Mutating an antibody Fv against a Eubacteriales alpha/beta hydrolase

The target was an alpha/beta hydrolase family protein from Eubacteriales, or possibly one domain of it.

Target sequence: MLFQTYGDRRNPAVLFFHAMGVTGASSEPIARYLQDRYFCILPTSTVYCEGQKYVSKADEVRQVEEYLKSQGVERLELVAASSIGADLAMAFLTGTKLPFIRK

Starting antibody Fv, numbered sequentially along each chain: VH: EVQLVQSGAEVKKPGSSVKVSCKASGGSLYKYYISWVRQAPGQGLEWMGGIALILEWTNYAQKFQGRVTITADESTSTAYMELSSLRSEDTAVYYCARATLQDLALDIWGQGTLVTVSS VL: NFMLTQPHSVSESPGKTVTISCTRSSGIPIIFYVYWYQQRPGSAPTTVIYRNDKRPSGVPDRFSGSIDSSSNSASLTISGLKTEDEADYYCQSVDYITDYFVFGGGTKLTVL

Predicted starting complex, target first:
């Protein structure tokens, strides 16, 4: 899974899940608008990553959680999702221990 | 070479249901999005919904939500579209079409299935 | 979501160039990728342009596509028109908020 980020890591974190047929980069305009106040995290599903294999929704969620841990993210201010990204976002929110969620 | 082969034409009565099949010949549907598009006589293309098999995800056009069910059987490389509560306005040619998830281009179309709804 | 508007019909003589427009009804700033399909009478559609300007293998280079982000529109251009190009042409895009496929109303191309 590939991750694009915008903004200072010390800022409150926001997480985006992209739609079908696009990548995490599809949220770049919004992320650039928010980057002065937020740490924006834009994962790209393994389906769209060269050299990676999609296994399951649960495995995608695990990779996102591992990345958040590796970046020291202990709290999310917002989870934003579009279309199929909302399906992955719901799987993430039901399995996560992080304290804050918003679509 | 991959082809999408659809089930044969059907004549249905109002209020009944139809289930159209779409079989991939020479390939798999697993890593693809299978879209269902219909065309009433003399009319344009109308998207109904589709299924991304590997992602375990289905979506439907709002107009058809509650009447259409799209499924797939990976073991037979076959997708299905079932439309219930049929009306004369549902008389159309029903197409399945395959897209890669990367670019969503409908690169292969089935031959179409004529469904006629008449009393 | 949005609508795609096409002219109902266009006509032109063999050897000439025709352009078919496709206008998106409204634009939240989201990705605009346009696909073009040719449908001859009695046949399934076939793809002639994908992702705005790309041709599938086997599509003649006299078919070209373009996008104009400032006017929220796309164009299919067919140069060197042949009688075999007489068909219905549909533009299509995806609403990436919903993953809905949106088709234009179609354009009948007559080659006179």
């Amino acid at each position: 899974m590939l991750f694009q980020t915008y903004g200072d890591r010390r800022n409150p974190a926001v997480l985006f899940f992209h739609a079908m047929g696009v990548t995490g980069a599809s949220s770049e305009p919004i992320a650039r608008y928010l980057q002065d106040r937020y740490f924006c995290i834009l994962p790209t599903s393994t389906v769209y990553c060269e050299g990676q294999k999609y296994v399951s929704k649960a495995d995608e969620v695990r990779q996102v959680e591992e990345y958040l841990k590796s970046q020291g993210v202990e709290r999310l201010e917002l989870v934003a999702a579009s279309s199929i990204g909302a399906d992955l976002a719901m799987a993430f929110l039901t399995g996560t221990k992080l304290p804050f969620i918003r679509k | 070479e991959v082809q999408l082969v659809q089930s044969g034409a059907e004549v249905k009565k109002p209020g009944s249901s139809v289930k159209v099949s779409c079989k991939a010949s020479g390939g798999s549907l697993y890593k693809y999005y299978i879209s269902w598009v219909r065309q009433a006589p003399g009319q344009g293309l109308e998207w109904m919904g589709g299924i991304a098999l590997i992602l375990e995800w289905t979506n439907y056009a709002q107009k058809f939500q509650g009447r259409v069910t799209i499924t797939a059987d990976e073991s037979t490389s076959t997708a299905y579209m079932e439309l219930s509560s049929l009306r004369s306005e549902d008389t159309a040619v029903y197409y399945c079409a395959r897209a890669t998830l990367q670019d969503l281009a409908l690169d292969i179309w089935g031959q179409g299935t004529l469904v006629t709804v008449s009393s | 979501n949005f609508m795609l508007t096409q002219p109902h019909s266009v006509s032109e003589s063999p050897g000439k160039t025709v352009t078919i427009s496709c206008t998106r009804s409204s634009g939240i700033p989201i990705i605009f990728y346009v696909y073009w399909y040719q449908q001859r009478p009695g046949s399934a559609p076939t793809t002639v342009i994908y992702r705005n300007d790309k041709r599938p293998s086997g599509v003649p280079d006299r078919f070209s596509g373009s996008i104009d982000s400032s006017s929220n529109s796309a164009s299919l251009t067919i140069s060197g028109l042949k009688t075999e190009d007489e068909a219905d042409y549909y533009c299509q895009s995806v609403d990436y908020i919903t993953d809905y496929f949106v088709f234009g109303g179609g354009t009948k191309l007559t080659v006179l």

All structures and binding outcomes described here were computed predictions, not measurements.

Round 1. Heavy Ile54 to Trp, in CDR-H2, was predicted to be harmless but brought no gain. The isoleucine had rested against target Tyr54, and the larger indole kept that contact while also reaching target Val47. Covering more of this loop apparently added little, and the starting design remained the current lead.

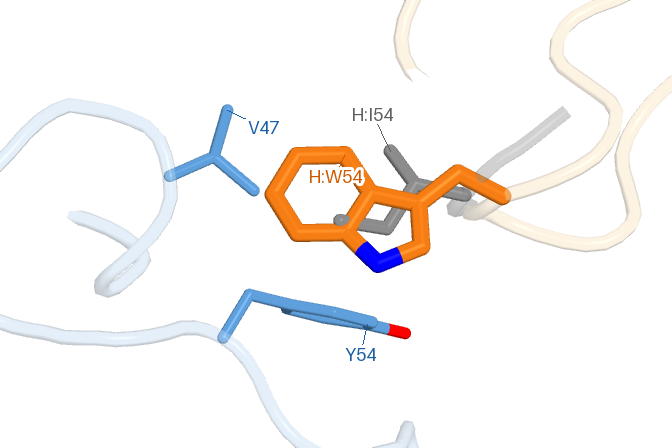
Heavy Ile54 to Trp beside target Val47 and Tyr54, with the old side chain gray, the new one orange and target residues blue. Dashes in these pictures mark polar contacts in a single prediction; the text goes by what most predictions agree on, which may be fewer bonds.

Round 2. Heavy Trp57 to Arg in CDR-H2, heavy Leu101 to Asp in CDR-H3 and light Tyr96 to Asp in CDR-L3 made the antibody far less likely to bind, by the model. The original side chains had together covered target Ala19, Met20, Val22, Val47, Tyr48, Ile84 and Asp87. The variant could not be placed reliably and was dropped. Burying three charges against mostly nonpolar surface was probably costly, though no single mutation could be blamed.

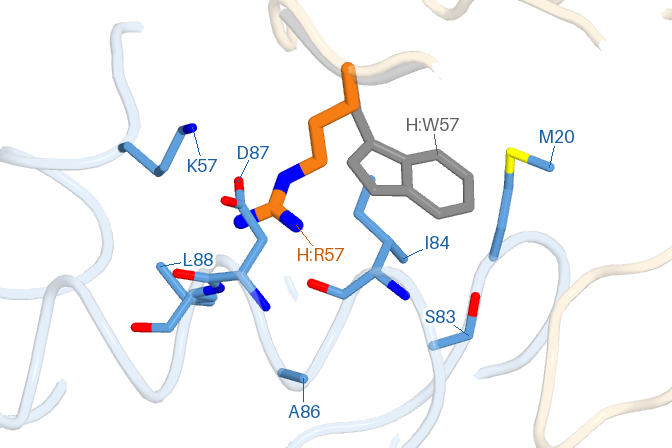
Heavy Trp57 to Arg, laid onto the earlier design's pose, near target Met20, Ser83, Ile84 and Asp87.

Round 3. Heavy Leu55 to Phe in CDR-H2, heavy Trp57 to Phe and light Tyr96 to Phe were jointly predicted to be helpful. Heavy Phe55 kept the leucine's contacts with target Tyr54 and Ile84, added Met20 and Val47, and made a backbone hydrogen bond to target Lys57. Heavy Phe57 traded target Asp87 for Ser83, while light Phe96 traded target Ala19 for Gly21. Broader nonpolar packing was a plausible cause, but the credit belonged to the set. All three mutations entered the current lead.

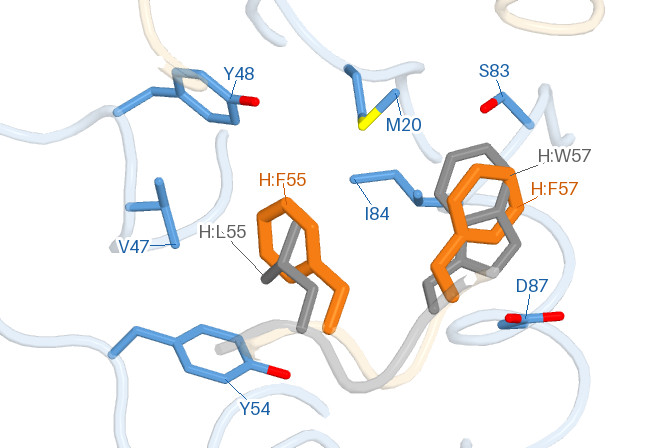
Heavy Leu55 to Phe and heavy Trp57 to Phe, with target Met20, Val47, Tyr54, Ser83 and Ile84.

Round 4. The combination of heavy Phe57 to Trp, light Phe96 to Tyr and light Asp99 to Leu was predicted to be harmful. In CDR-L3, light Asp99 had hydrogen bonded to target Ser83 and the backbone of target Met20; leucine touched both but bonded to neither. The restored heavy Trp57 and light Tyr96 lost contact with target Met20 and Gly21, respectively, and heavy Phe55 lost its bond to target Lys57. With the causes entangled, the set was discarded.

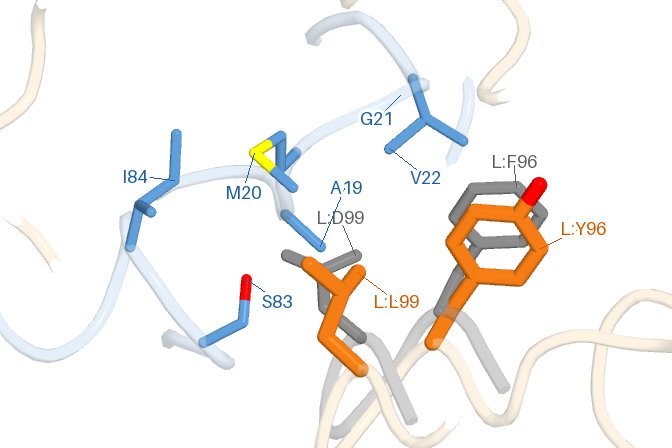
Light Phe96 to Tyr and light Asp99 to Leu, with target Ala19 through Val22, Ser83 and Ile84.

Round 5. Light Phe96 to Ser left the design less likely to bind, by the model. The ring had lain against target Gly21 and Val22, whereas serine only grazed target Ala19 and Ser82. Heavy chain hydrogen bonds to target Lys57 and Val47 also disappeared, although light Asp99 gained one to the backbone of target Ile84. Serine was probably too small to cover this loop, and phenylalanine stayed.

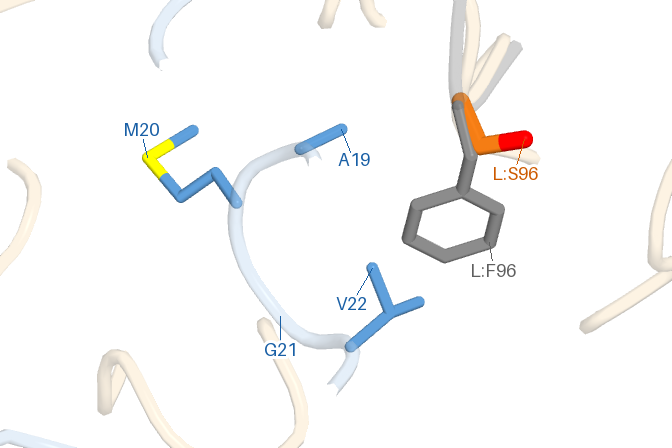
Light Phe96 to Ser beside target Ala19, Met20, Gly21 and Val22.

Round 6. Heavy Gln102 to Gly, in CDR-H3, was predicted to be harmful. Glutamine had hydrogen bonded to the backbone of target Val47, while glycine merely brushed target Gly21 and Tyr48. Losing that bond was the simplest explanation, perhaps compounded by a more flexible loop. The current lead was unchanged.

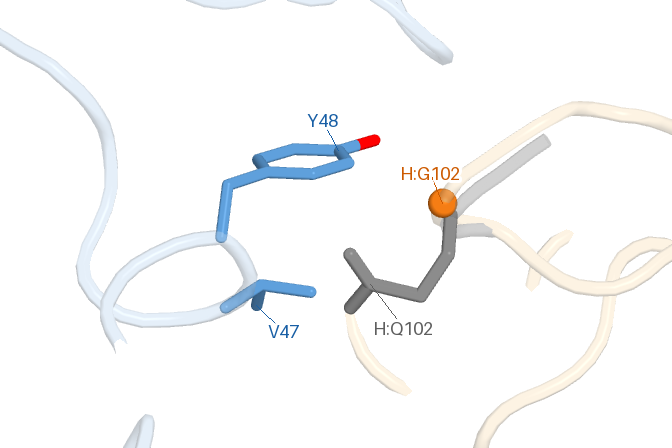
Heavy Gln102 to Gly next to target Val47 and Tyr48.

Round 7. With heavy Leu101 to Glu, binding became far less likely, by the model. Leucine had nestled against target Val47 and Tyr48, its backbone hydrogen bonding to the latter. No dependable arrangement of the complex emerged with glutamate, and the mutation was rejected. Like the aspartate in round 2, it put a carboxylate at a nonpolar patch that presumably could not repay the cost of stripping away its water.

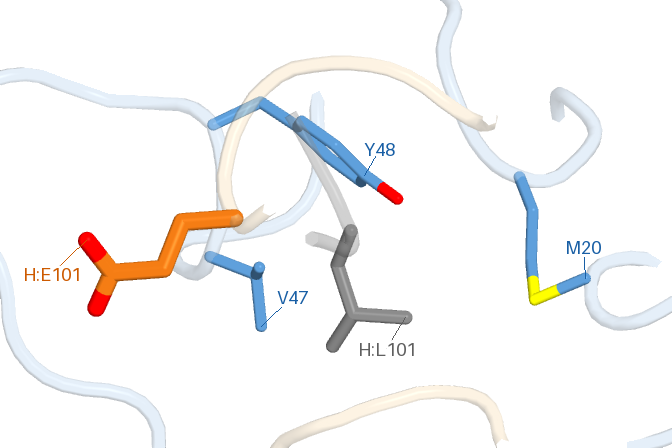
Heavy Leu101 to Glu, laid onto the earlier design's pose, with target Met20, Val47 and Tyr48.

Round 8. Light Asp99 to Leu, this time alone, was predicted to be harmful and was not kept. Leucine preserved the packing against target Met20 and Ser83 but forfeited the hydrogen bonds to both. The backbone bond between light Ile97 and target Ser83 went as well. This site appeared to need polar bonding as well as shape, and the mutation could have accounted for the decline in round 4.

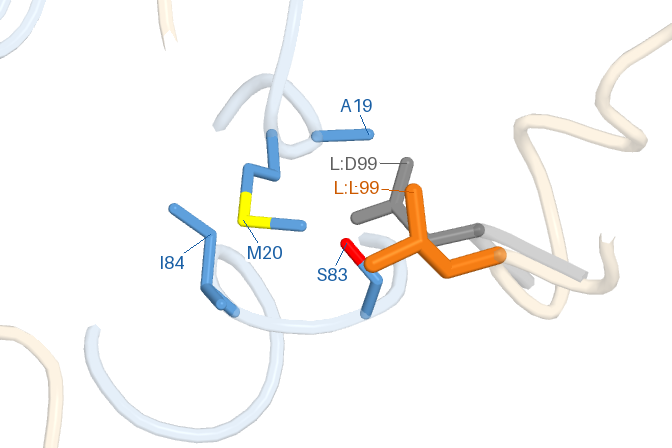
Light Asp99 to Leu among target Ala19, Met20, Ser83 and Ile84.

Round 9. Heavy Gln102 to Arg, light Phe96 to Tyr and light Asp99 to Leu gave a variant less likely to bind, by the model. Arginine lost the glutamine's bond to target Val47 and scarcely met the surface, while light Leu99 retained only packing against target Met20. Light Tyr96 touched target Ala19 and Val22 and made a backbone hydrogen bond to target Ser82. That new bond apparently did not offset the losses, and the current lead stood.

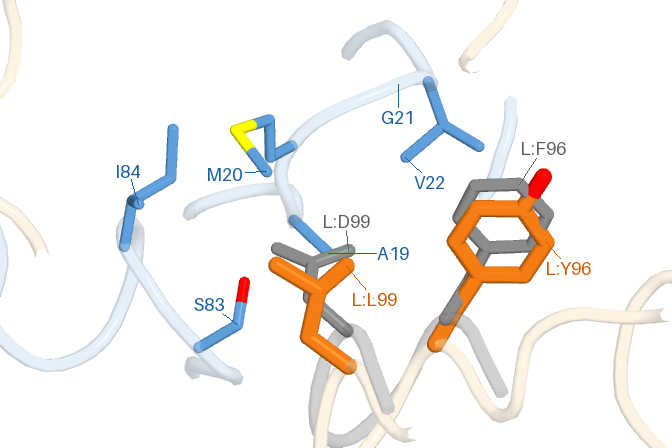
Light Phe96 to Tyr and light Asp99 to Leu, near target Ala19, Met20, Val22 and Ser83.

Round 10. Heavy Phe57 to Trp was predicted to be harmless, leaving the design about level with the current lead. Both rings lay against target Met20 and Ile84, with tryptophan reaching target Asp87 in place of Ser83. Phenylalanine was retained, but the tie suggested that the gain in round 3 owed more to one or both of the other mutations.

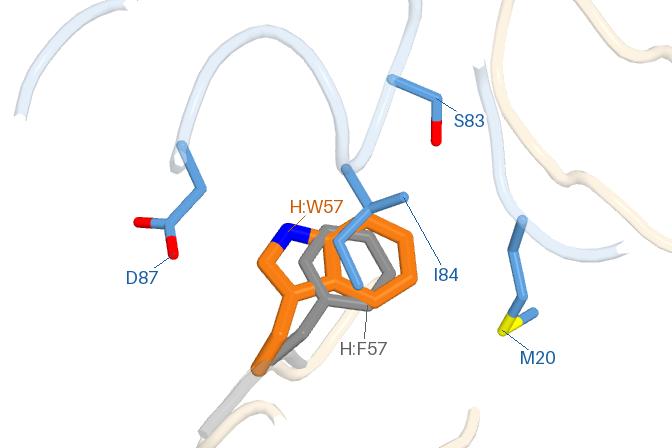
Heavy Phe57 to Trp with target Met20, Ser83, Ile84 and Asp87.

Round 11. Taken together, heavy Phe57 to Tyr, heavy Gln102 to Glu and light Pro29 to Gln in CDR-L1 were predicted to be harmful. Heavy Tyr57 hydrogen bonded to target Ser83 but left Met20, and heavy Glu102 lost the bond to the target Val47 backbone, possibly because a carboxylate cannot donate one. Neither residue at light 29 touched the target steadily. Light Asp99 gained bonds to target Ser83 and Ile84, while heavy Phe55 lost its bond to target Lys57. These effects could not be separated, and none of the mutations was kept.

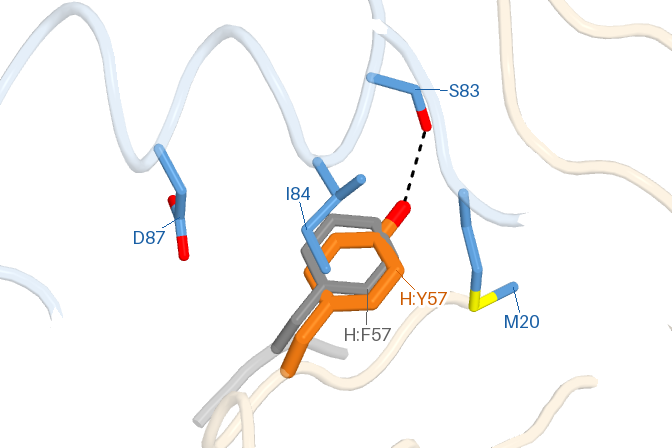
Heavy Phe57 to Tyr beside target Met20, Ser83, Ile84 and Asp87.

Round 12. After heavy Phe57 to Leu, the antibody was about as likely to bind as before, by the model. Leucine kept contact with target Met20 but not Ser83 or Ile84. Hydrogen bonds from heavy Phe55, light Ile97 and light Asp99 were lost, while heavy Glu56 formed a salt bridge with target Lys57 that may have compensated. An aromatic ring thus seemed optional here, though the current lead kept it.

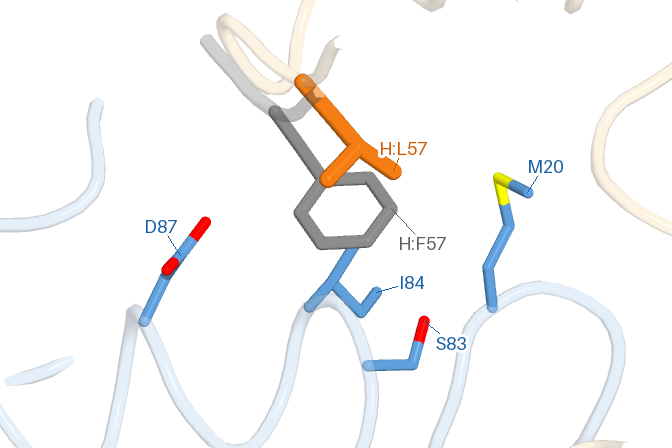
Heavy Phe57 to Leu near target Met20, Ser83, Ile84 and Asp87.

Round 13. Light Asp99 to Tyr was predicted to be severely harmful. The compact aspartate had bonded to both target Met20 and Ser83, but the tyrosine variant yielded no trustworthy complex and was set aside. Since leucine had done less damage, the bulky ring may have crowded the space between the two target loops as well as disrupting the bonds.

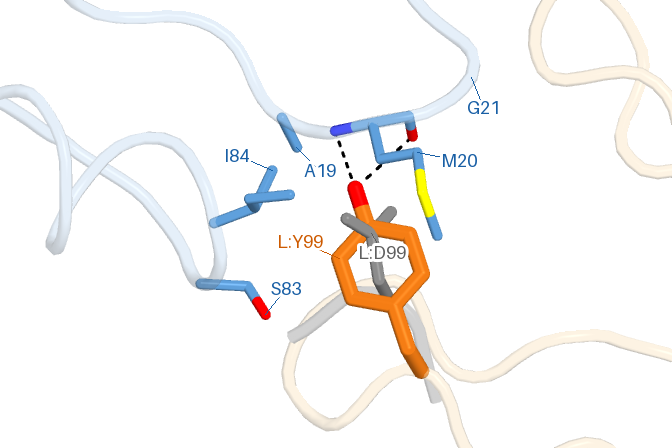
Light Asp99 to Tyr with target Ala19, Met20, Gly21, Ser83 and Ile84.

Round 14. Light Thr98 to Asp, in CDR-L3, made the design more likely to bind, by the model. Both residues made only glancing contact with target Ser83, so the contacts did not explain the gain. An effect on loop shape or longer-range electrostatics was possible but unproven. Light Asp98 joined the current lead.

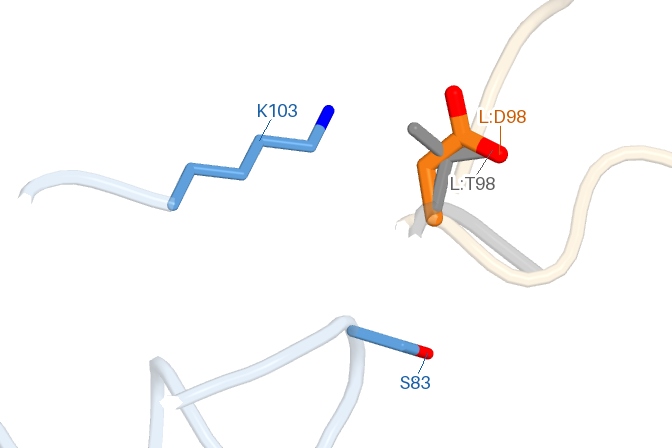
Light Thr98 to Asp with target Ser83 and Lys103.

Round 15. Heavy Phe55 to Trp, heavy Leu104 to Phe in CDR-H3 and light Asp98 to Leu were predicted to be very harmful as a group. Heavy Phe55 had fitted among target Met20, Val47, Tyr54 and Ile84, and heavy Leu104 against target Met20 and Gly21. The variant's position on the target was uncertain, and it was dropped. Enlarging both side chains may have overfilled the space around target Met20, but the favorable light Asp98 had also been removed.

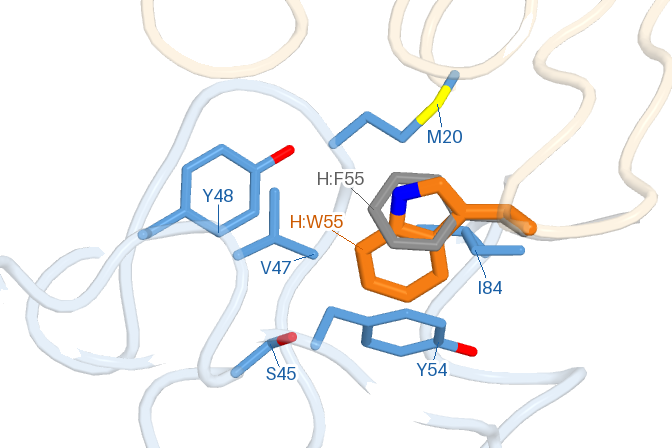
Heavy Phe55 to Trp among target Met20, Val47, Tyr48, Tyr54 and Ile84.

Round 16. Heavy Leu104 to Pro rendered binding far less likely, by the model. Leucine's packing against target Met20 and Gly21 vanished, and proline made no lasting contact. Light Ile31, Arg51 and Ile97 also lost interactions with target Ser26, Gly21 and Ser83, respectively. New contacts from heavy Gln102 to target Tyr48 and light Tyr100 to target Met20 did not rescue the variant. Proline's constrained backbone may have reshaped CDR-H3 and shifted the light chain's fit. Leucine stayed.

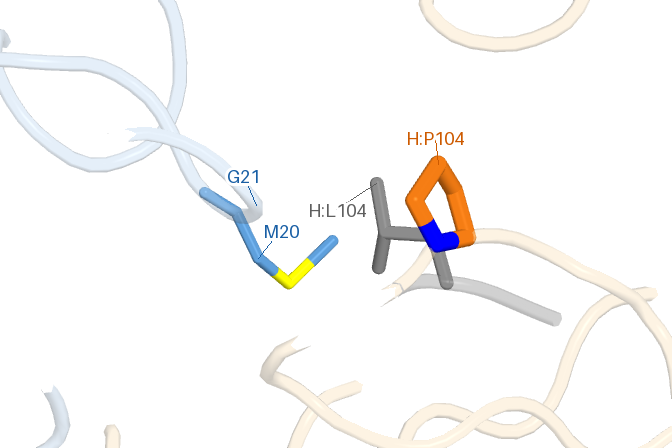
Heavy Leu104 to Pro next to target Met20 and Gly21.

Round 17. Light Asp99 to Asn was predicted to be helpful and was carried into the current lead. Asparagine kept the packing and hydrogen bonds to target Met20 and Ser83, and light Phe96 regained a contact with target Gly21. Unlike leucine or tyrosine, asparagine matched aspartate in size while remaining polar. A neutral amide may have been cheaper to bury, though the nearly identical contacts left the reason open.

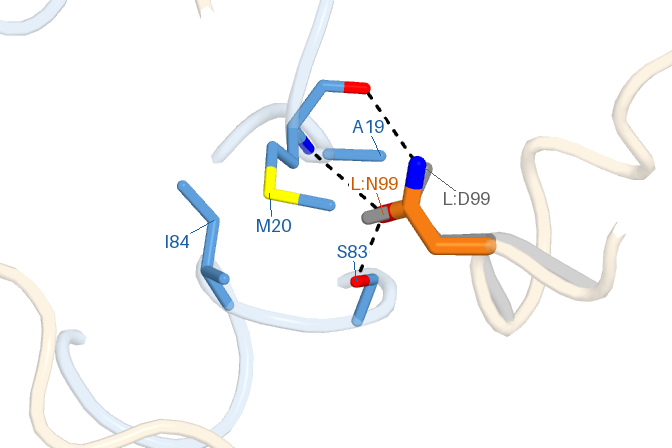
Light Asp99 to Asn among target Ala19, Met20, Ser83 and Ile84.

Round 18. Heavy Tyr33 to Ile, in CDR-H1, produced a design less likely to bind, by the model. Either side chain touched target Met20, but the neighbors shifted. Heavy Ala52 and Phe57 gained contact with that methionine, and heavy Phe57 also with target Ser83, while heavy Leu101 left target Met20 and light Phe96 left target Ala19. The tyrosine may have organized the surrounding packing, and it was retained.

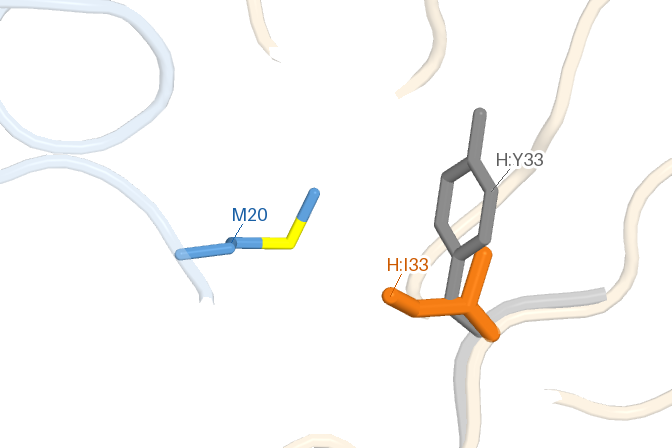
Heavy Tyr33 to Ile beside target Met20.

The best design overall was the one from round 17: VH: EVQLVQSGAEVKKPGSSVKVSCKASGGSLYKYYISWVRQAPGQGLEWMGGIALIFEFTNYAQKFQGRVTITADESTSTAYMELSSLRSEDTAVYYCARATLQDLALDIWGQGTLVTVSS VL: NFMLTQPHSVSESPGKTVTISCTRSSGIPIIFYVYWYQQRPGSAPTTVIYRNDKRPSGVPDRFSGSIDSSSNSASLTISGLKTEDEADYYCQSVDFIDNYFVFGGGTKLTVL

It carried heavy Leu55 to Phe, heavy Trp57 to Phe, light Tyr96 to Phe, light Thr98 to Asp and light Asp99 to Asn. Its interface was predicted with confidence, and it was far more likely to bind than the starting antibody, by the model.

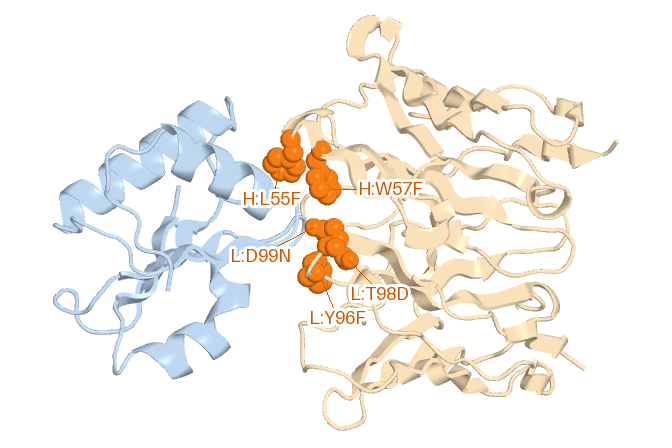
The whole final complex, with the target pale blue, the binder pale orange and side chains that differ from the start as orange spheres.

The predictions favored a binder that surrounded target Met20 and the neighboring loops with nonpolar side chains. This meant tyrosine at heavy 33, leucines at heavy 101 and 104, and phenylalanines at heavy 55 and light 96, although the separate shares of those last two in the gain were unresolved. Heavy 54 and 57 were more permissive, accepting aliphatic or aromatic hydrophobic residues about equally.

Alongside that packing, the model favored hydrogen bonds to the target's loops. Glutamine at heavy 102 reached the backbone of target Val47, and a small polar residue at light 99, preferably asparagine, bridged target Met20 and Ser83. Aspartate was preferred at light 98 without an evident contact to explain it. The predictions argued against an acidic residue at heavy 101, proline at heavy 104, isoleucine at heavy 33, serine at light 96, loss of the amide at heavy 102, and a nonpolar or bulky side chain at light 99.